# Design review of a minibinder against Oenococcus oeni ferredoxin–NADP reductase

The target is ferredoxin–NADP reductase from Oenococcus oeni.

Target sequence: MDNEIFDIAIIGAGPAGLFAQFYAGLRELKTALIEATPRIGGQITALYPEKTILDVAGFLGISGRDLVNELKLQTDLVDSKTFLNSEVTNLKKIASHFEIEINHHASFLAKSVIIASGNGSFSPRKIDVPGSSEAEQSGMLTYLLPGLSEVADKDFAVVGGGNTAVDYAVELIDHDCHVSLIHRRDNFRAMESSVTKLKNSRRTNFLTPMKITGLSPKKEKLEIELQSVPDGAVKRVSVDRLIGGFGFTASSRTINQWEEFPEQFNQGFLTNEAQMTSIAGIFAIGDASIYPGKSDLIATAFGEAPTAINQAVNYFDPDRGGPQHSTSLNKKEVFKHDRIKSRYNS

Starting minibinder: MEVKIEVRIRKDGTTKEYWFFVDSPEELRLILEFLLWLLEFENPEEVEIRVRADDPELAREILERLREILRELGFRNVRIETRGNEITLRAER

Computed backbone of the complex, before any changes:
Amino acid sequence: MDNEIFDIAIIGAGPAGLFAQFYAGLRELKTALIEATPRIGGQITALYPEKTILDVAGFLGISGRDLVNELKLQTDLVDSKTFLNSEVTNLKKIASHFEIEINHHASFLAKSVIIASGNGSFSPRKIDVPGSSEAEQSGMLTYLLPGLSEVADKDFAVVGGGNTAVDYAVELIDHDCHVSLIHRRDNFRAMESSVTKLKNSRRTNFLTPMKITGLSPKKEKLEIELQSVPDGAVKRVSVDRLIGGFGFTASSRTINQWEEFPEQFNQGFLTNEAQMTSIAGIFAIGDASIYPGKSDLIATAFGEAPTAINQAVNYFDPDRGGPQHSTSLNKKEVFKHDRIKSRYNS
Amino acid sequence: MEVKIEVRIRKDGTTKEYWFFVDSPEELRLILEFLLWLLEFENPEEVEIRVRADDPELAREILERLREILRELGFRNVRIETRGNEITLRAER
């Protein structure tokens, strides 16, 4: 890792970064995909994994989770290196290369950089009541859905009034769980069809308008103390798990502390038609980029990624030549990959 | 605490490398949860995991949890090699 020189460092493993990693692999480039969080998928998998996206070309509608899974399947067709839980804490130009500092104490070199980190890191908004720290340490309080393969007939509580909480509750009842949905108001700020689905389910128990005033982990169950908002009446419920569905906040980034920090407008990096920023050899794609006529769509980012990759090659290795069409690559070992055969021959 | 975990997967003629930097016990739990998902999703027949840690006792703890993950996923021939503060696990299905 130290002193290794990459062709391209790609910062951010959301949809734009994942597609850039794959496309760079088709160009046989040596890349590092760097993601500050412990997992891939970016904002979509963190906040909206079950939401259907209608405007990604080639799909008749696809959930955020499934889109990231499809992008991951593409990367299996090429060699790749991915650095997770790895925050880029400084970017410095050294001669003709960039030094990328990770977590303040590790570094490597790249010939060029693509910034694909959109809205930054995401941290859940957490419950802060007596006993919440203990409940979280026990694993009975979480802020993301658990694995859903063996949760049938378990009792969950979900707290929150927006799409995050409602989407969690819908997913749980679809996997045969019992869900107590807790919110301080009778009204939810969520998709009406989802709320109606929950109201029509025998597996949903609405605990509204109520707020959580305490948590007590017991040997096998979590005890939740609730207080009625109108009259202060106290109620206690016992569940297997409580999931906080208050949404997420963007964490502060160290990106504005980088020695090589490109010019920004409205929190996006200004780019030209090559996706190059104000700093030669540094490119931006997806929500990280801004230019006249920009549309903030995943489809736009998918077009920007090949442009940025090919222009990065032109920057550090102009004698390499232009890209080939992917159809002209069908005689390569990539097209003999068992995963492609299995998908189209079954 | 400063721990590095490298996961190398070979499948269908390609190599996938994943590097994790672990700065806290809470991060370790999340990383191991993602690693379980990753190995299940990739469904490899062969995996190599290298763990580097400043604290040898922490390295052994991480190793044991990784062995549990590999066993849970059906890997059987887990081989372990130690070189200084680096532990390498190799496993096959």
């Amino acid at each position: 890792m130290d002193n290794e020189i990459f062709d391209i460092a790609i910062i951010g493993a959301g949809p734009a970064g994942l597609f850039a990693q794959f496309y760079a692999g088709l160009r046989e480039l040596k890349t590092a995909l760097i993601e500050a969080t412990p997992r891939i998928g970016g904002q979509i998998t963190a906040l909206y994994p079950e939401k259907t996206i209608l405007d990604v070309a080639g799909f008749l509608g696809i959930s955020g989770r499934d889109l990231v899974n499809e992008l991951k399947l593409q990367t299996d067709l090429v060699d790749s290196k991915t650095f997770l839980n790895s925050e880029v804490t400084n970017l410095k130009k050294i001669a003709s290369h960039f030094e990328i500092e990770i977590n303040h104490h590790a570094s490597f070199l790249a010939k060029s950089v693509i910034i694909a980190s959109g809205n930054g890191s995401f941290s859940p908004r957490k419950i802060d009541v007596p006993g919440s720290s203990e409940a979280e340490q026990s694993g009975m309080l979480t802020y993301l859905l658990p694995g859903l393969s063996e949760v049938a007939d378990k009792d969950f509580a979900v707290v929150g009034g927006g799409n995050t909480a409602v989407d969690y509750a819908v997913e749980l009842i679809d996997h045969d769980c019992h869900v107590s949905l807790i919110h301080r108001r009778d009204n939810f700020r969520a998709m009406e069809s989802s709320v109606t689905k929950l109201k029509n389910s025998r597996r949903t128990n609405f605990l509204t308008p109520m707020k959580i005033t305490g948590l007590s982990p017991k040997k096998e169950k979590l005890e939740i103390e609730l207080q009625s908002v109108p009259d202060g009446a106290v109620k206690r419920v016992s569940v297997d798990r409580l999931i906080g569905g208050f949404g997420f906040t963007a964490s502060s980034r160290t990106i504005n502390q980088w020695e090589e920090f490109p010019e920004q407008f409205n929190q996006g990096f200004l780019t030209n038609e090559a996706q190059m920023t104000s700093i030669a050899g540094i490119f931006a794609i997806g929500d990280a980029s801004i230019y006249p006529g920009k549309s903030d769509l995943i489809a736009t980012a998918f077009g920007e990624a090949p442009t940025a990759i090919n222009q990065a090659v032109n920057y550090f290795d102009p004698d390499r030549g232009g890209p080939q069409h992917s159809t002209s690559l069908n005689k390569k070992e990539v097209f003999k990959h068992d995963r492609i055969k299995s998908r189209y021959n079954s | 605490m400063e721990v590095k975990i490298e996961v190398r997967i070979r499948k269908d003629g390609t190599t996938k490398e994943y590097w994790f930097f672990v700065d806290s016990p809470e991060e370790l739990r999340l990383i191991l949860e993602f690693l379980l998902w990753l190995l299940e999703f990739e469904n490899p027949e062969e995996v190599e995991i290298r763990v580097r840690a400043d604290d040898p006792e922490l390295a052994r703890e991480i190793l044991e949890r990784l062995r549990e993950i590999l066993r849970e996923l059906g890997f059987r021939n887990v081989r372990i090699e130690t070189r200084g503060n680096e532990i390498t696990l190799r496993a096959e299905r």

All structures and binding outcomes here are computational predictions, and none has been measured.

## K16M, W19I and F21Y

The mutant combining K16M, W19I and F21Y is probably a poorer predicted binder than the start, which remains the working design. All three positions lie on binder strand 2, which pairs with a target strand. Before the swaps, binder K16 hydrogen-bonds to target T75 and forms a salt bridge with D76. Binder W19 rests on target M1 and F83, and binder F21 on target I102 and A106. Afterwards the binder shifts, and none of the new residues holds a steady contact. No single swap can be blamed.

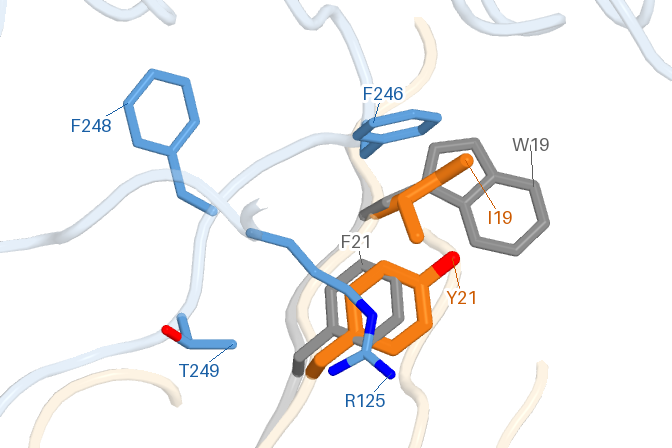
F21Y and W19I near target R125, F246 and F248, with the old binder laid onto the new pose, old side chains in gray, new ones in orange and target residues in blue. Throughout, dashed lines are the polar contacts of just the one model drawn; the discussion ignores those that don't recur across predictions.

## K16F

K16F alone is expected to reduce affinity sharply and is dropped. The mutant has no reliable placement on the target, so its contacts cannot be read. Phenylalanine offers neither lysine's charge nor its side-chain hydrogen bonds, which suggests that the polar site at target T75 and D76 is an important anchor.

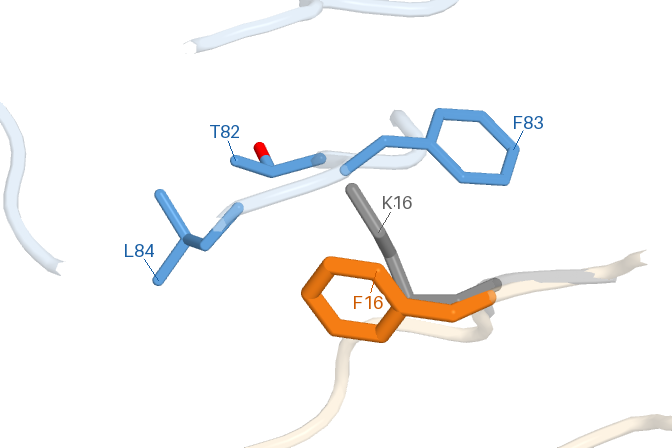
K16F with target T82, F83 and L84, the old binder overlaid on the new pose.

## F20Y

With F20Y, predicted affinity rises, and this mutant becomes the working design. On binder strand 2, phenylalanine lies against target L84. Tyrosine keeps that contact and also reaches target P38. Elsewhere, binder K11 gains a salt bridge with target D76, while binder Y18 loses hold of target K72. The gain may come from the slightly longer aromatic side chain or from these surrounding adjustments.

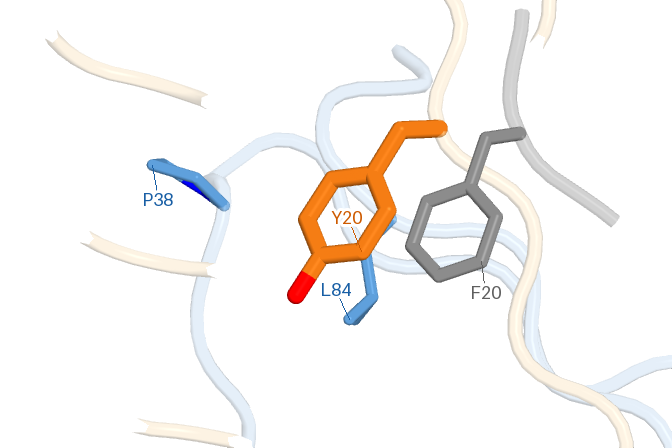
F20Y beside target P38 and L84.

## K11E, W19Y and W37E

Together, K11E, W19Y and W37E leave computed binding about level, so the working design stands. On binder strand 1, position 11 trades its salt bridge with target D76 for one with R339. Binder Y19 preserves tryptophan's backbone bonds and its contact with target F83. On binder helix 1, E37 forms a salt bridge with target R39, where tryptophan only packed. A level result could conceal gains and losses that cancel.

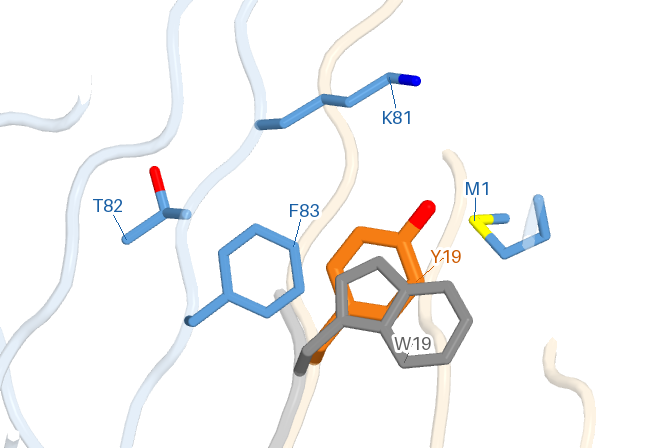
W19Y among target M1, K81, T82 and F83.

## Y20F and F34M

Computed binding goes down slightly with Y20F and F34M, and neither is kept. Back at phenylalanine, binder position 20 retains target L84 but loses P38. On binder helix 1, M34 still meets target P38 and R39 but lacks the ring's contact with L144. Thinner packing at either position could explain the small decline.

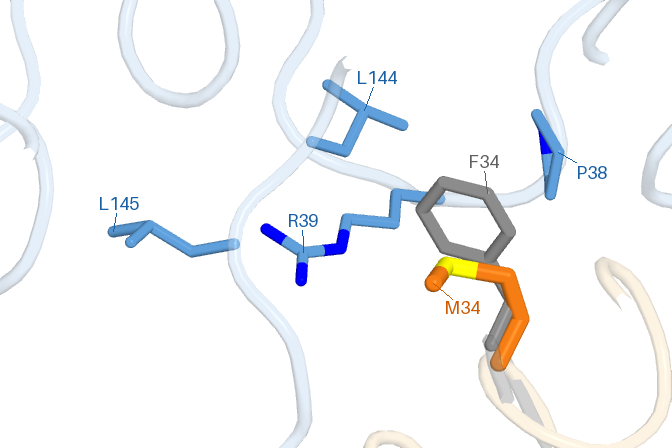
F34M with target P38, R39, L144 and L145.

## W19Y and W37E

W19Y and W37E give a better predicted binder, and both join F20Y in the working design. Binder Y19 keeps the backbone bonds to target T82 and L84 and lies against K81 as well as F83. Binder E37 again replaces packing against target R39 with a salt bridge, a natural match for arginine. The two swaps cannot be credited separately. Binder Y20 loses target P38, so that contact appears dispensable.

This mutant differs from the earlier K11E combination only in keeping binder K11. Lysine therefore seems preferable there, plausibly because it pairs with target D76.

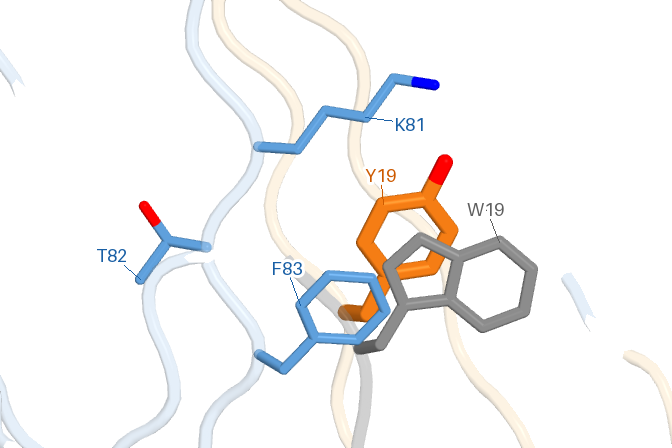
W19Y alongside target K81, T82 and F83.

## D12N

D12N makes little difference to predicted affinity and is set aside. In the loop between binder strands 1 and 2, aspartate only grazes target R339, whereas asparagine rests against target E333. Removing a negative charge near a glutamate is chemically reasonable, but alone it brings no clear benefit.

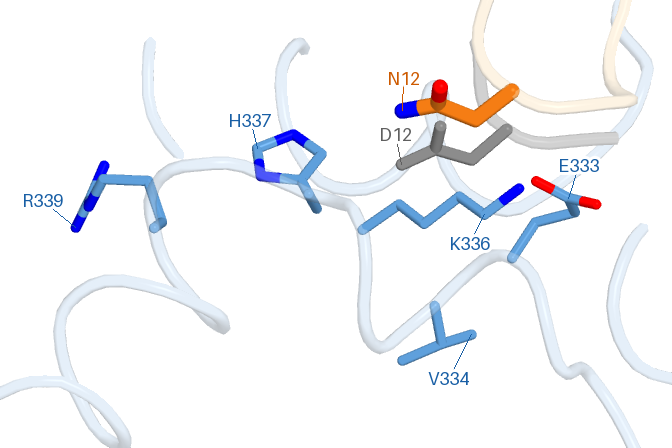
D12N near target E333, H337 and R339.

## R8E, T14K, Y20F and F41W

The mutant carrying R8E, T14K, Y20F and F41W is predicted to bind about as well as the working design, which is retained. Binder position 8 has no lasting target contact with either charge. Binder K14 gives up threonine's hydrogen bond to the target D76 backbone, but lies along target L77 and V78 and pairs with E333. Binder F20 still touches target L84. At binder position 41, tryptophan keeps target K72, exchanges N69 and L73 for I40, and adds a backbone hydrogen bond to K72. The individual effects remain unresolved.

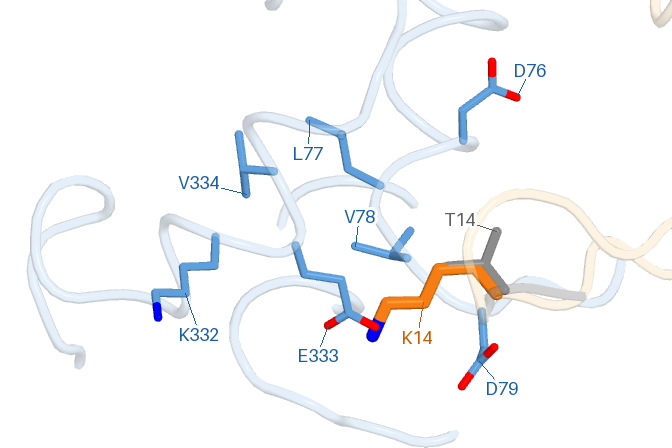
T14K with target D76, L77, V78 and E333.

## T15K and Y20F

Predicted affinity holds steady with T15K and Y20F, and the working design is unchanged. Binder position 15 bonds to target D79 and S80 through its backbone, which probably explains why lysine can stand in for threonine. Either ring at binder position 20 contacts target L84, so tyrosine's earlier advantage may depend on context or be offset here by T15K.

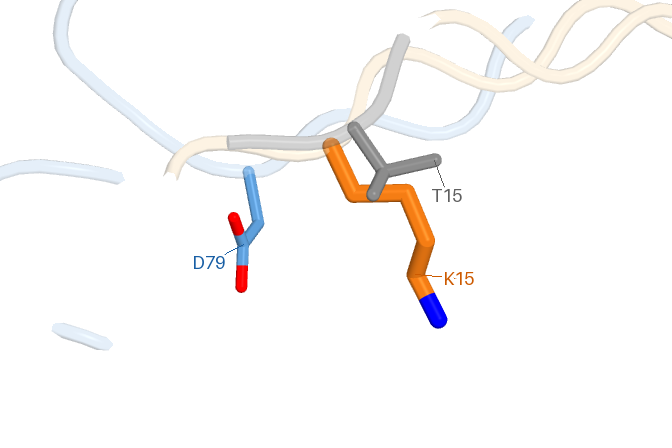
T15K next to target D79.

## K16F, Y19V and E37W

With K16F, Y19V and E37W, predicted affinity falls steeply, and the mutant is discarded. No dependable bound arrangement emerges. The swaps remove the binder side chains that form salt bridges with target D76 and R39, along with the ring that covers target K81 and F83. K16F causes a similar collapse alone and may be sufficient here, so the result says little about the other two swaps.

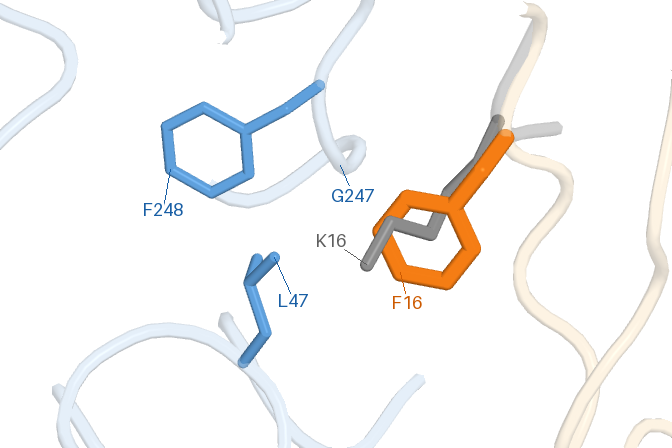
K16F with target L47, G247 and F248, the old binder superimposed on the new pose.

## D12N and F34M

Pairing D12N with F34M has no appreciable effect on computed binding, and the pair is not adopted. Binder N12 brushes target E333, V334, K336 and H337 in place of R339. Binder M34 keeps target R39 and P146 but loses P38 and L145. Methionine seems tolerable on this patch, although neither mutant containing it improves the prediction.

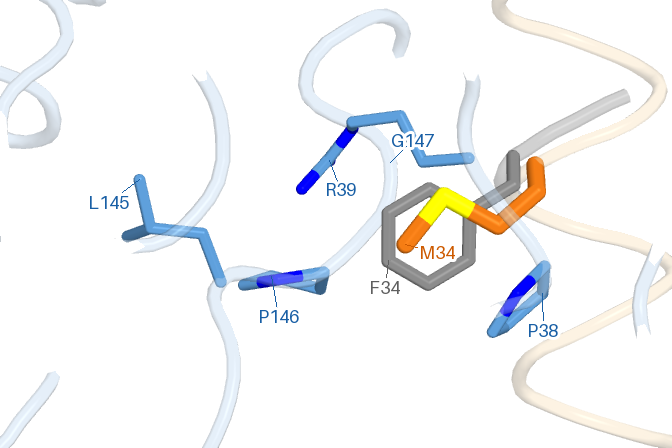
F34M amid target P38, R39, L145 and P146.

## D12N, T14K and T15K

D12N, T14K and T15K together are expected to enhance affinity slightly, and all three enter the working design. Where aspartate hardly reached the target, binder N12 hydrogen-bonds to the backbone of target E333 and touches H337. Binder K14 again exchanges the bond to target D76 for a salt bridge with E333, while binder K15 preserves the strand pairing.

Each swap has already appeared in a mutant with a level result. One possible explanation is that a neutral residue at 12 and a positive one at 14 work together around target E333, but no mutant tests that pair alone.

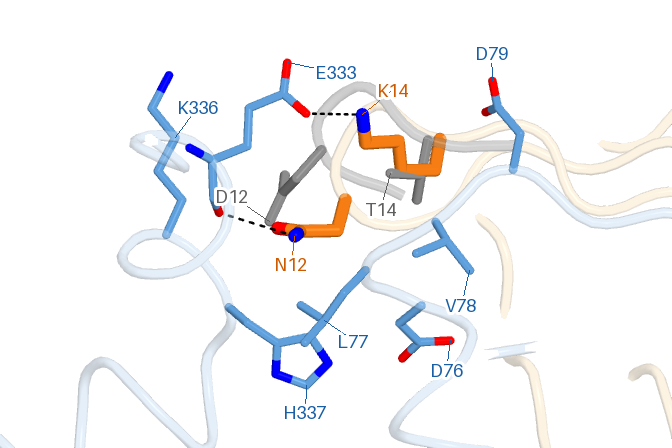
T14K and D12N near target L77, V78, E333 and H337.

## Y19D

Y19D yields a comparable predicted binder, so tyrosine stays. Aspartate keeps the backbone bonds to target T82 and L84 and still touches F83. It also forms a salt bridge with target K81, as does binder E17. Charge pairing may compensate for the lost ring, and an aromatic residue does not appear essential here.

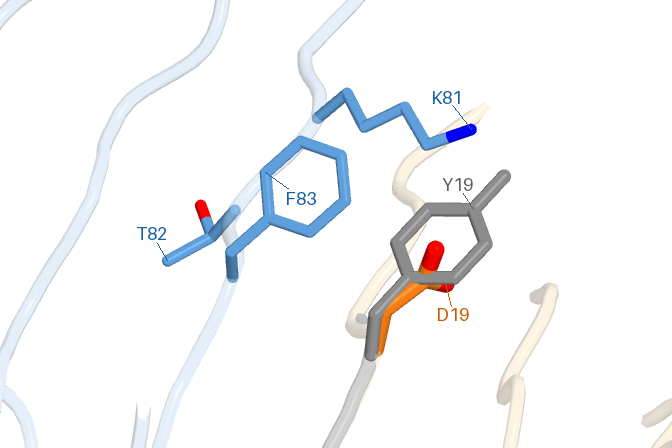
Y19D beside target K81, T82 and F83.

## D23L

Computed binding is essentially unchanged by D23L, which is not carried forward. In the loop after binder strand 2, aspartate hydrogen-bonds to target N103 and H105, while leucine simply leans on N103. Those bonds may be worth little, perhaps because water competes for them.

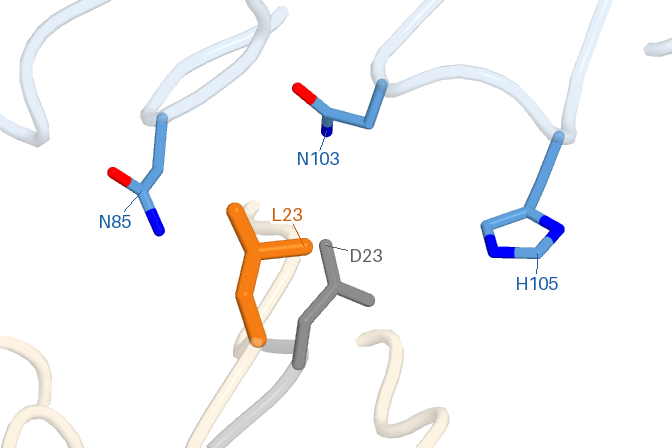
D23L with target N85, N103 and H105.

## The final design and what the predictions favor

The best design overall carries D12N, T14K, T15K, W19Y, F20Y and W37E, and is a far better predicted binder than the start.

Final sequence: MEVKIEVRIRKNGKKKEYYYFVDSPEELRLILEFLLELLEFENPEEVEIRVRADDPELAREILERLREILRELGFRNVRIETRGNEITLRAER

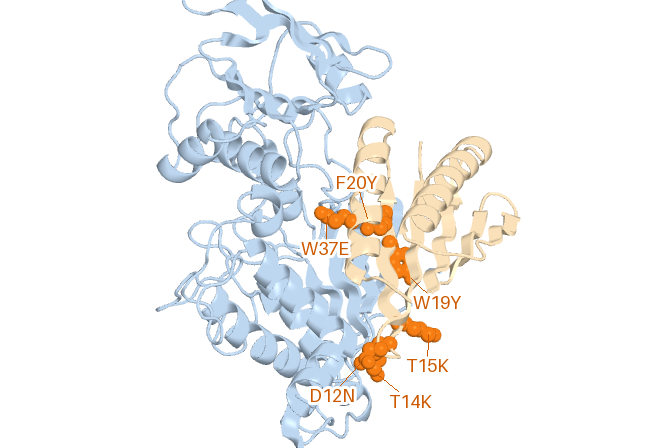
The whole final complex, with the target in pale blue, the binder in pale orange and side chains that differ from the start as orange spheres.

The predictions favor a binder strand that pairs with target S80, T82 and L84 through the backbone of binder positions 15, 17, 19 and 21. Some side chains along it can vary: position 15 accepts threonine or lysine, and position 19 accepts tryptophan, tyrosine or aspartate. Aromatic residues supply packing, with binder Y20 against target L84 and binder F21 against target I102 and A106. Tyrosine is preferred at 20, though its advantage is not evident in every combination.

Around this strand, the models favor complementary charges. The clearest case is binder K16 at target T75 and D76, supported by binder K11. Binder E37 opposite target R39, and binder N12 and K14 near target E333, belong to favorable combinations without being individually established. On helix 1, large hydrophobic side chains suit binder position 34, against target P38, R39 and P146, and binder position 41, against target N69, K72 and L73. Phenylalanine serves at both.

The predictions argue most strongly against phenylalanine at binder position 16, and more mildly against reversing the charge at 11. Isoleucine and valine at 19 appear only in poorer or probably poorer predicted binders that also lack K16, so their own cost is unknown.